The starting design is an antibody Fv that sits across a run of loops, strands and helices on its target, a transcriptional regulator from Pseudomonadota.

Target sequence: MSLNNVYQKAEETAAYLTVLANAKRIEIVCLLEDSEFSVGALADKVHLSQSALSQHLAKLRSQGLVATRRDGQTIYYRLACPLATRLLTMMQDDEQQLTH

Starting design: VH: QVQLQQSDAELVKPGASVKISCKASGYTFDNPEIHWVKQKPEQGLEWIGYIGIDIGNTKYNEKFKGKATLTADKSSSTAYMQLNSLTSEDSAVYFCKMGRRGYWGQGTTLTVSS VL: DIVMTQSQKFMSTSLGNRVSVTCKASQNVNGWVAWFQQKPGQSPKTLIYSLSIRHSGVPDRFTGSGSGTDFTLTINNVQSEDLAEYFCQQSYSFPWTFGGGTKLEIK

The predicted pose of the binder on its target:
């Protein structure tokens, strides 16, 4: 791996973390961890308009955090990258250890 | 604390249908996915499909379309799998499993015999 | 369909040893790999999900690792209760698919 690849990896990591640095996007990722949802169902769960949710989903898609699956006329969103699950699990474990 | 309790073993004749249940409890998240898995004796595991309990969204393995029908009852947190037109090839243990995290039910043995 | 291949059907080891169960995917599964333990006459139990996360109650001597298409379940300090069959599974693409299993024997 060249030195340029190391720097590019840091920039990619920062962009990834920036997309996760939002309470609604974290809530969306948590919901998608255990199930897939249509845009309408997901909007209801996170208390957003479908327009506002679609903007968040576009940001998540841009970093490969979510992907879509078509079933007839319905598009479902699923979690696409397990790294988000591992990061959130790690932060919960570290917080519990610090409070004990 | 998540528990999946499946219905009892079934002995049925060829050509019949059977409905196997999977009651979920102890979970705290919305629309848990209940996945169904087939295991024949001394064979591997085959994924049949899933259903989300609250919304009823499904996905089937194409191999099992027409054989299996997945339904759910949100009020009782129970998923169901109906298997149709049974043959000896359908004799297996059927497991339900919750999502990617993989909480497993105890299994339901289906024997198709004349 | 994504094929999950466990090339070793049987493995034998001694108490206290380290053993590695391997699994190869026919294409990239983006780390969506789980490992299950099944003892004779029992349902599978989840050991590892999402590549490397231990399921609740699983001893830390079980670890999952890998990347791309090559995945490993490592069992350190093998105990007598580890006598079981081990399956990998991908949850990246439908249909979800399982490896053929690896039976671990303890001498």
């Amino acid at each position: 791996m060249s030195l340029n690849n190391v720097y590019q990896k840091a920039e990619e990591t920062a962009a990834y973390l920036t997309v996760l640095a939002n309470a609604k996007r974290i809530e969306i990722v948590c919901l998608l961890e255990d199930s897939e949802f249509s845009v309408g169902a997901l909007a209801d769960k996170v208390h957003l308009s479908q327009s506002a949710l679609s903007q968040h989903l576009a940001k998540l898609r841009s970093q490969g955090l979510v992907a879509t699956r078509r079933d007839g006329q319905t598009i479902y969103y699923r979690l696409a990258c397990p790294l988000a699950t591992r990061l959130l699990t790690m932060m919960q474990d570290d917080e519990q250890q610090l409070t004990h | 604390q998540v528990q999946l309790q499946q219905s009892d073993a079934e002995l049925v004749k060829p050509g019949a249908s059977v409905k196997i249940s999977c009651k979920a409890s102890g979970y705290t998240f919305d629309n848990p996915e209940i996945h169904w898995v087939k295991q024949k004796p001394e064979q591997g595991l085959e994924w049949i499909g899933y259903i989300g309990i609250d919304i009823g969204n499904t996905k089937y393995n194409e191999k099992f379309k027409g054989k299996a029908t997945l339904t759910a009852d949100k009020s009782s947190s129970t998923a169901y799998m109906q298997l149709n037109s049974l043959t000896s090839e359908d004799s297996a243990v059927y497991f339900c499993k919750m999502g990617r995290r993989g909480y497993w039910g105890q299994g339901t043995t289906l024997t198709v015999s004349s | 369909d994504i094929v999950m291949t466990q090339s070793q059907k049987f493995m034998s080891t001694s108490l206290g040893n380290r053993v590695s169960v391997t699994c190869k995917a026919s294409q990239n599964v983006n780390g969506w790999v789980a490992w299950f333990q099944q003892k004779p006459g029992q349902s599978p139990k989840t050991l590892i999900y999402s590549l490397s996360i231990r399921h609740s109650g699983v001893p830390d001597r079980f670890t999952g690792s890998g990347s791309g298409t090559d995945f490993t379940l490592t069992i350190n300090n093998v105990q007598s209760e580890d006598l079981a069959e081990y399956f990998c599974q991908q949850s990246y693409s439908f249909p979800w698919t399982f490896g053929g299993g690896t039976k671990l024997e303890i001498k």

Numbering is sequential along each chain; residues marked VH or VL are the antibody's, and unmarked ones are the target's. VH covers the acidic loop from E33 to F37, with VH R101 forming salt bridges to E33 and D34. VL W32 lies over L79 to P82, and the CDR-L2 loop of VL meets the helix carrying T85 and R86.

All structures and effects on binding here are computed, not measured. Each step is compared with the reference, the best design so far.

Step 1, VL S52→A, leaves predicted affinity about the same. This CDR-L2 serine only grazes R86, and alanine makes no lasting contact, so the hydroxyl seems dispensable. The starting design remains the reference.

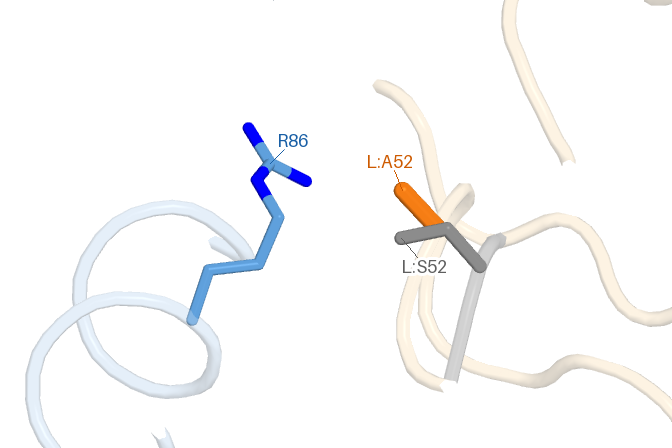
VL S52→A beside target R86, with the old side chain gray, the new one orange and target residues blue. In every panel, a dashed line is a polar contact in that particular model; the text goes by what most predictions agree on, which may be fewer bonds.

With VL L51→G + VL I53→L in step 2, the modelled interface improves. VL position 51 brushes R86 before and after, and VL L53 rests against T85 and R86 as isoleucine did. These contacts do not explain the gain, and neither mutation can be credited alone. Both enter the reference.

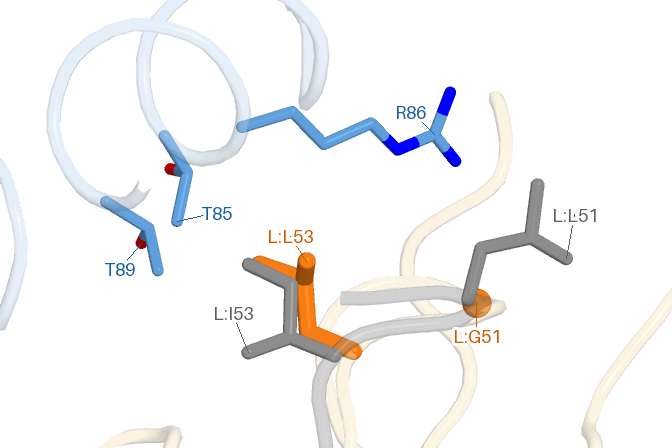
VL L51→G + VL I53→L with target T85, R86 and T89.

Step 3, VH Y50→P + VH G99→R, comes out behind in the prediction. The CDR-H2 tyrosine lies against E36 and hydrogen-bonds to it, whereas proline loses touch with the target. In CDR-H3, arginine leans on D34, which glycine hardly reached, but backbone hydrogen bonds from VH N31 to S35 and from VH R100 to L79 disappear. Either mutation could be responsible, and neither is kept.

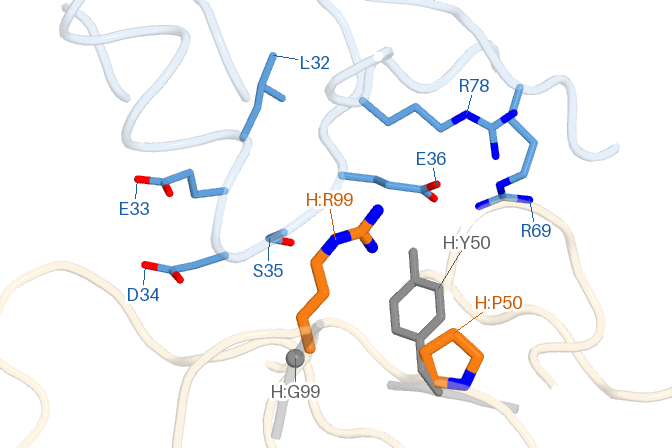
VH Y50→P + VH G99→R with the target loop from L32 to E36, plus R69 and R78.

For step 4, VH Y50→K + VH G99→P, the predicted effect is strongly negative. The complex cannot be modelled reliably, so there are no new contacts to read. Removing the ring beside E36 may hurt, as may replacing a flexible glycine with rigid proline. Both are dropped.

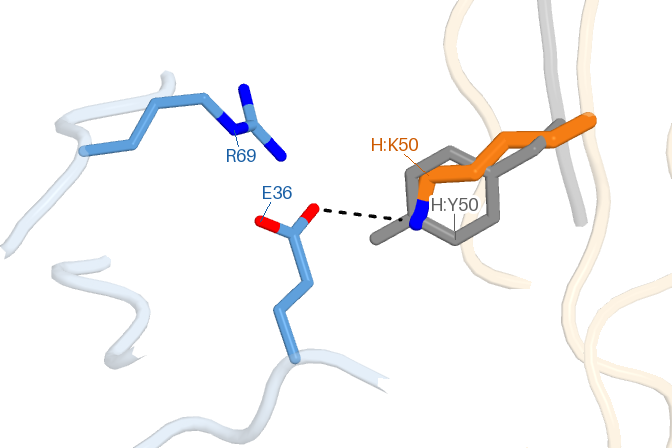
VH Y50→K near target E36 and R69.

Step 5 makes VH F29→K, and predicted affinity is higher. The CDR-H1 phenylalanine sat against D34; lysine forms a salt bridge with target E33 and a hydrogen bond to the backbone of C30. VH R100 and VH R101 also make new contacts with D34. A flexible, positive side chain probably suits this acidic patch better than a hydrophobic ring. The lysine joins the reference.

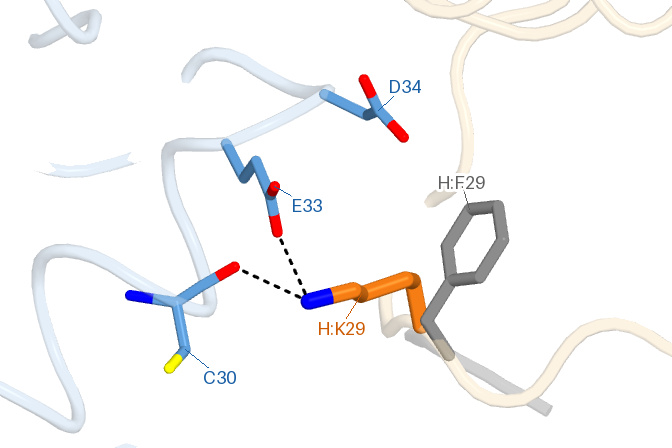
VH F29→K with target C30, E33 and D34.

In step 6, VL S52→N, the prediction barely moves. Asparagine rests against R86 and hydrogen-bonds to it, where serine was only marginally in contact. Such a bond may do little more than replace one to water. Serine stays.

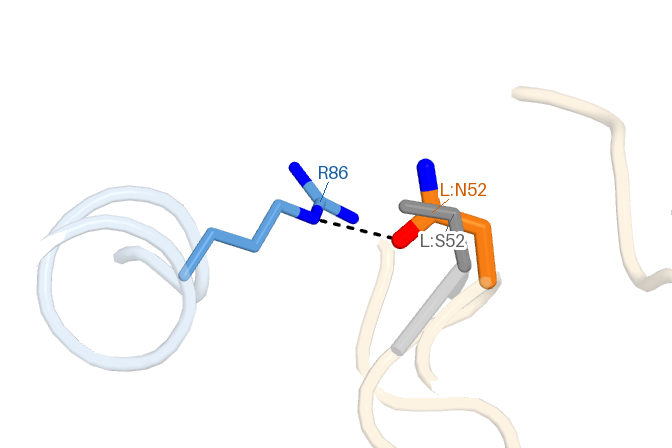
VL S52→N beside target R86.

With VH E33→R in step 7, the modelled interface deteriorates sharply, and no trustworthy arrangement of the complex emerges. In the reference, this CDR-H1 glutamate fits against S35 and hydrogen-bonds to the backbone of E36, despite lying near that residue's negative charge. Reversing the charge might look attractive, but arginine is bulkier and its side chain cannot accept that hydrogen bond, which may explain the result. Glutamate is retained.

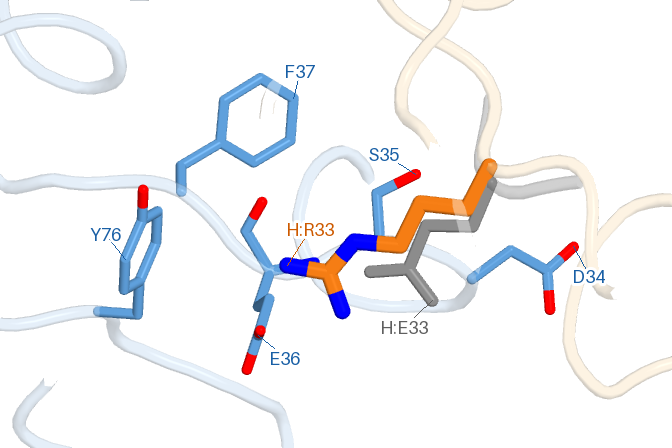
VH E33→R, laid onto the earlier design's pose, with target D34 to F37 and Y76.

Step 8, VL W32→I + VL Y49→R, comes out about level in the prediction. The CDR-L1 tryptophan covers L79 to P82 and hydrogen-bonds to the backbone of A80; isoleucine touches only A80. The framework tyrosine skims T85 and T89, while arginine reaches a salt bridge with target E33. VL L53 also loses T85 and R86. The new charge pair may offset the losses, but the effects cannot be separated. The reference stands.

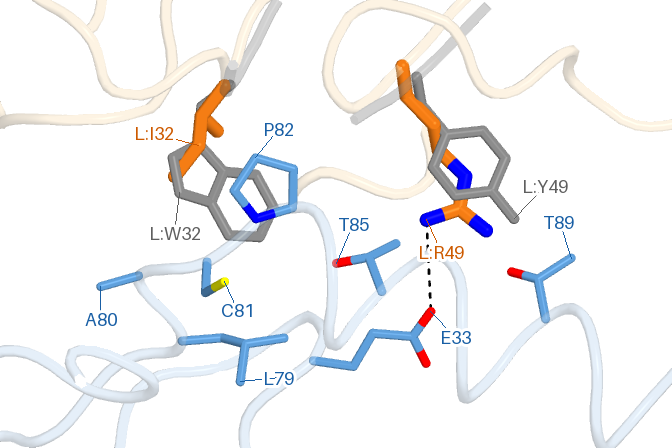
VL W32→I + VL Y49→R with target E33, L79 to P82, T85 and T89.

For step 9, VH Y50→F, the predicted effect is positive. The ring stays against E36, although the hydrogen bond goes with the hydroxyl. Nearby, VH E33 trades its bond to the E36 backbone for a backbone-to-backbone bond with D34, and VH D30 gains a backbone bond to S35. The ring appears to be what matters, and losing the hydroxyl may let CDR-H1 settle more favorably. Phenylalanine is carried forward.

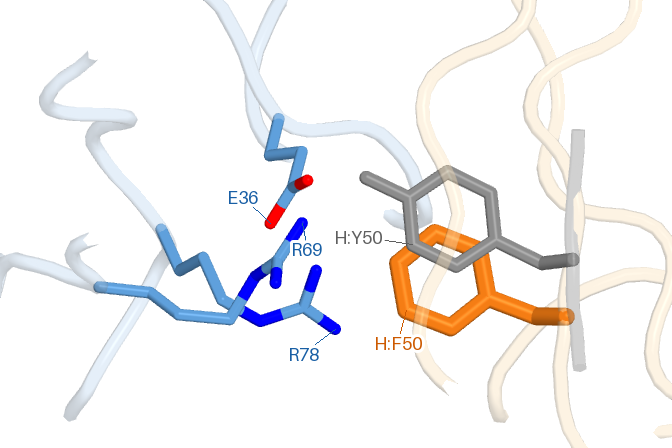
VH Y50→F with target E36, R69 and R78.

Step 10, VL Y49→V, has no clear predicted effect. Valine gives up the tyrosine's faint contact with T85 and T89, and VH contacts around D34 and S35 reshuffle. This framework position seems to contribute little, and the reference is unchanged.

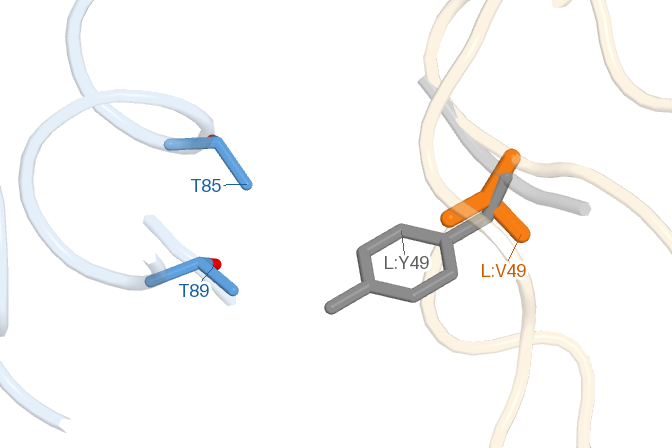
VL Y49→V near target T85 and T89.

Step 11 makes VL S52→N in the current reference, and predicted affinity holds steady. Asparagine again turns a glancing contact with R86 into a hydrogen bond without evident benefit, and is not kept.

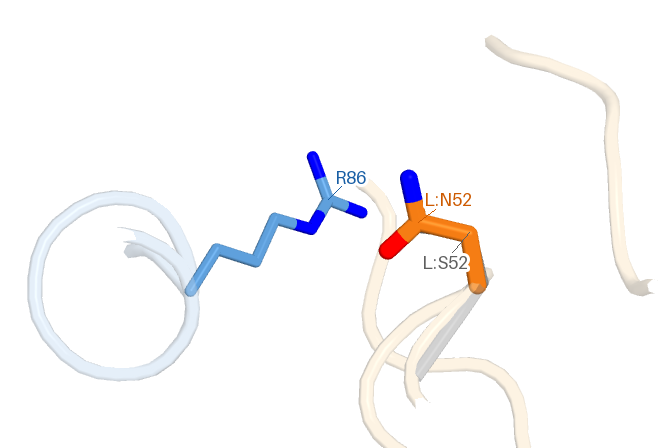
VL S52→N with target R86.

After VH I55→L in step 12, the modelled interface is about as good as before. Both side chains lie against F37 from CDR-H2, suggesting that either hydrophobic shape serves. VH N31 gains a bond to the E36 backbone, while VH E33 loses its backbone bond with D34. Isoleucine remains.

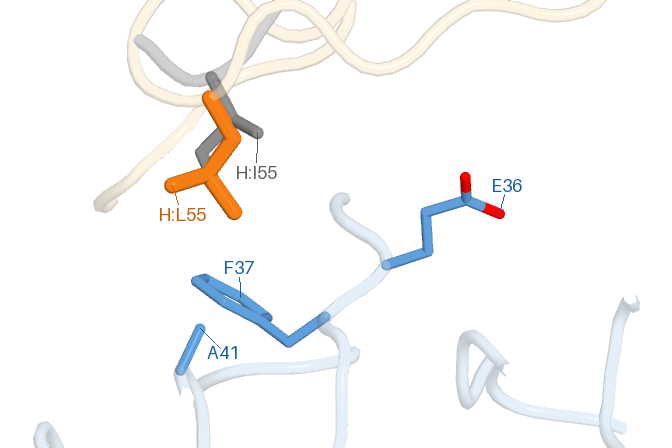
VH I55→L with target E36, F37 and A41.

Step 13, VH F50→I, comes out far behind in the prediction. Isoleucine scarcely reaches E36, which the ring covered. CDR-H1 gains bonds to the E36 backbone but loses those to the backbone of C30 and with D34, along with the one between VH D30 and S35. Hydrophobicity alone seems insufficient here; the reach and flat face of an aromatic ring probably matter. The reference keeps phenylalanine.

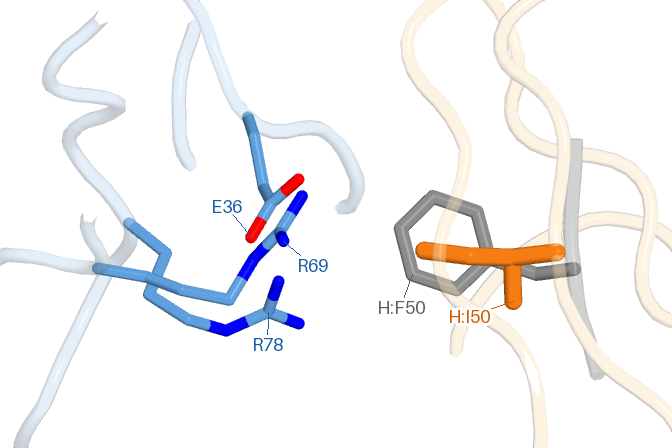
VH F50→I with target E36, R69 and R78.

In step 14, VH I55→L + VL S52→N, the predicted effect is negligible. Leucine keeps F37 and also touches A41, and asparagine again bonds to R86. These mutations are neutral together as they are apart, and neither is adopted.

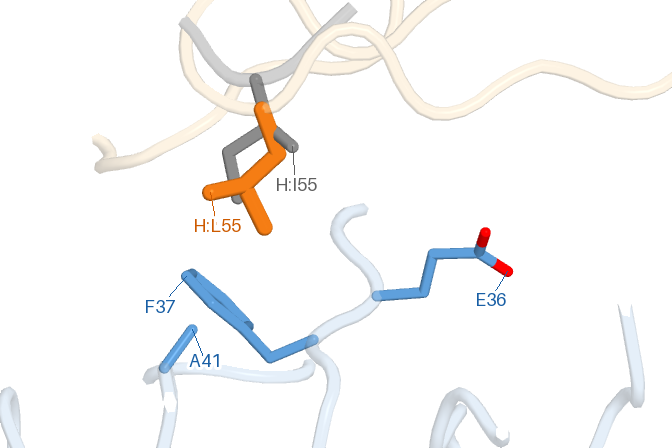
VH I55→L beside target E36, F37 and A41.

Step 15, VL Y49→R + VL S52→N, leaves predicted affinity essentially unchanged. This time arginine hydrogen-bonds to T89, and asparagine bonds to R86, each replacing a slight contact. VH contacts around D34 and S35 shift again. Added polar contacts along this helix seem to bring little, and the reference stays.

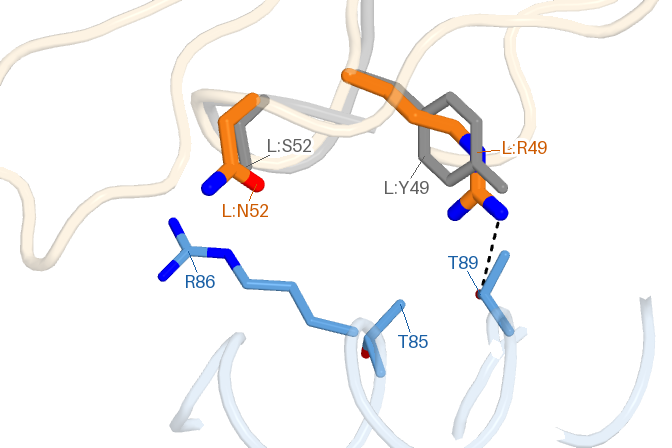
VL Y49→R + VL S52→N with target T85, R86 and T89.

The best design is the one from step 9, carrying VH F29→K + VH Y50→F + VL L51→G + VL I53→L. It comes out far ahead of the start in the prediction, with a confidently modelled interface.

Final design: VH: QVQLQQSDAELVKPGASVKISCKASGYTKDNPEIHWVKQKPEQGLEWIGFIGIDIGNTKYNEKFKGKATLTADKSSSTAYMQLNSLTSEDSAVYFCKMGRRGYWGQGTTLTVSS VL: DIVMTQSQKFMSTSLGNRVSVTCKASQNVNGWVAWFQQKPGQSPKTLIYSGSLRHSGVPDRFTGSGSGTDFTLTINNVQSEDLAEYFCQQSYSFPWTFGGGTKLEIK

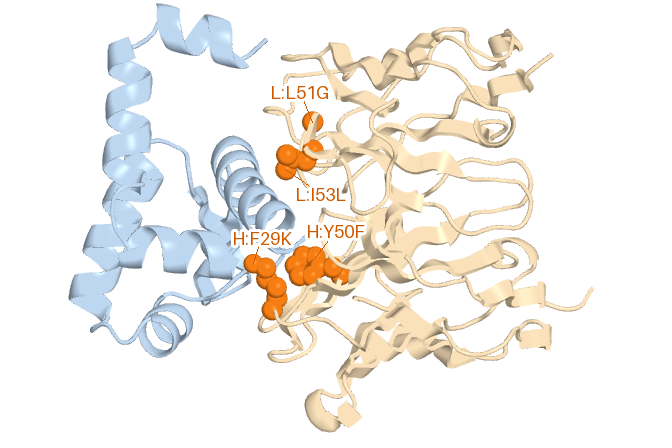
The whole final complex, with the target pale blue, the antibody pale orange and side chains that differ from the start as orange spheres.

For this target, the predictions favor a close fit to the acidic loop: lysine at VH 29 facing target E33, an aromatic ring at VH 50 against E36, preferably phenylalanine, and isoleucine or leucine at VH 55 against F37. They also favor keeping glutamate at VH 33, which in the final model follows D34 and S35 and pairs with R78. VH R101 bridges to target E33 and D34, though it is never varied.

On the VL side, the predictions favor glycine at 51 together with leucine at 53, the leucine lying along T85, R86 and T89. VL W32 covers L79 to P82, but its value is not tested alone. VL 49 and VL 52 tolerate the replacements tried, with no predicted reward for extra hydrogen bonds. The changes to avoid are arginine at VH 33 and loss of the ring at VH 50; replacing VH G99 is suspect, but is only tried alongside that loss.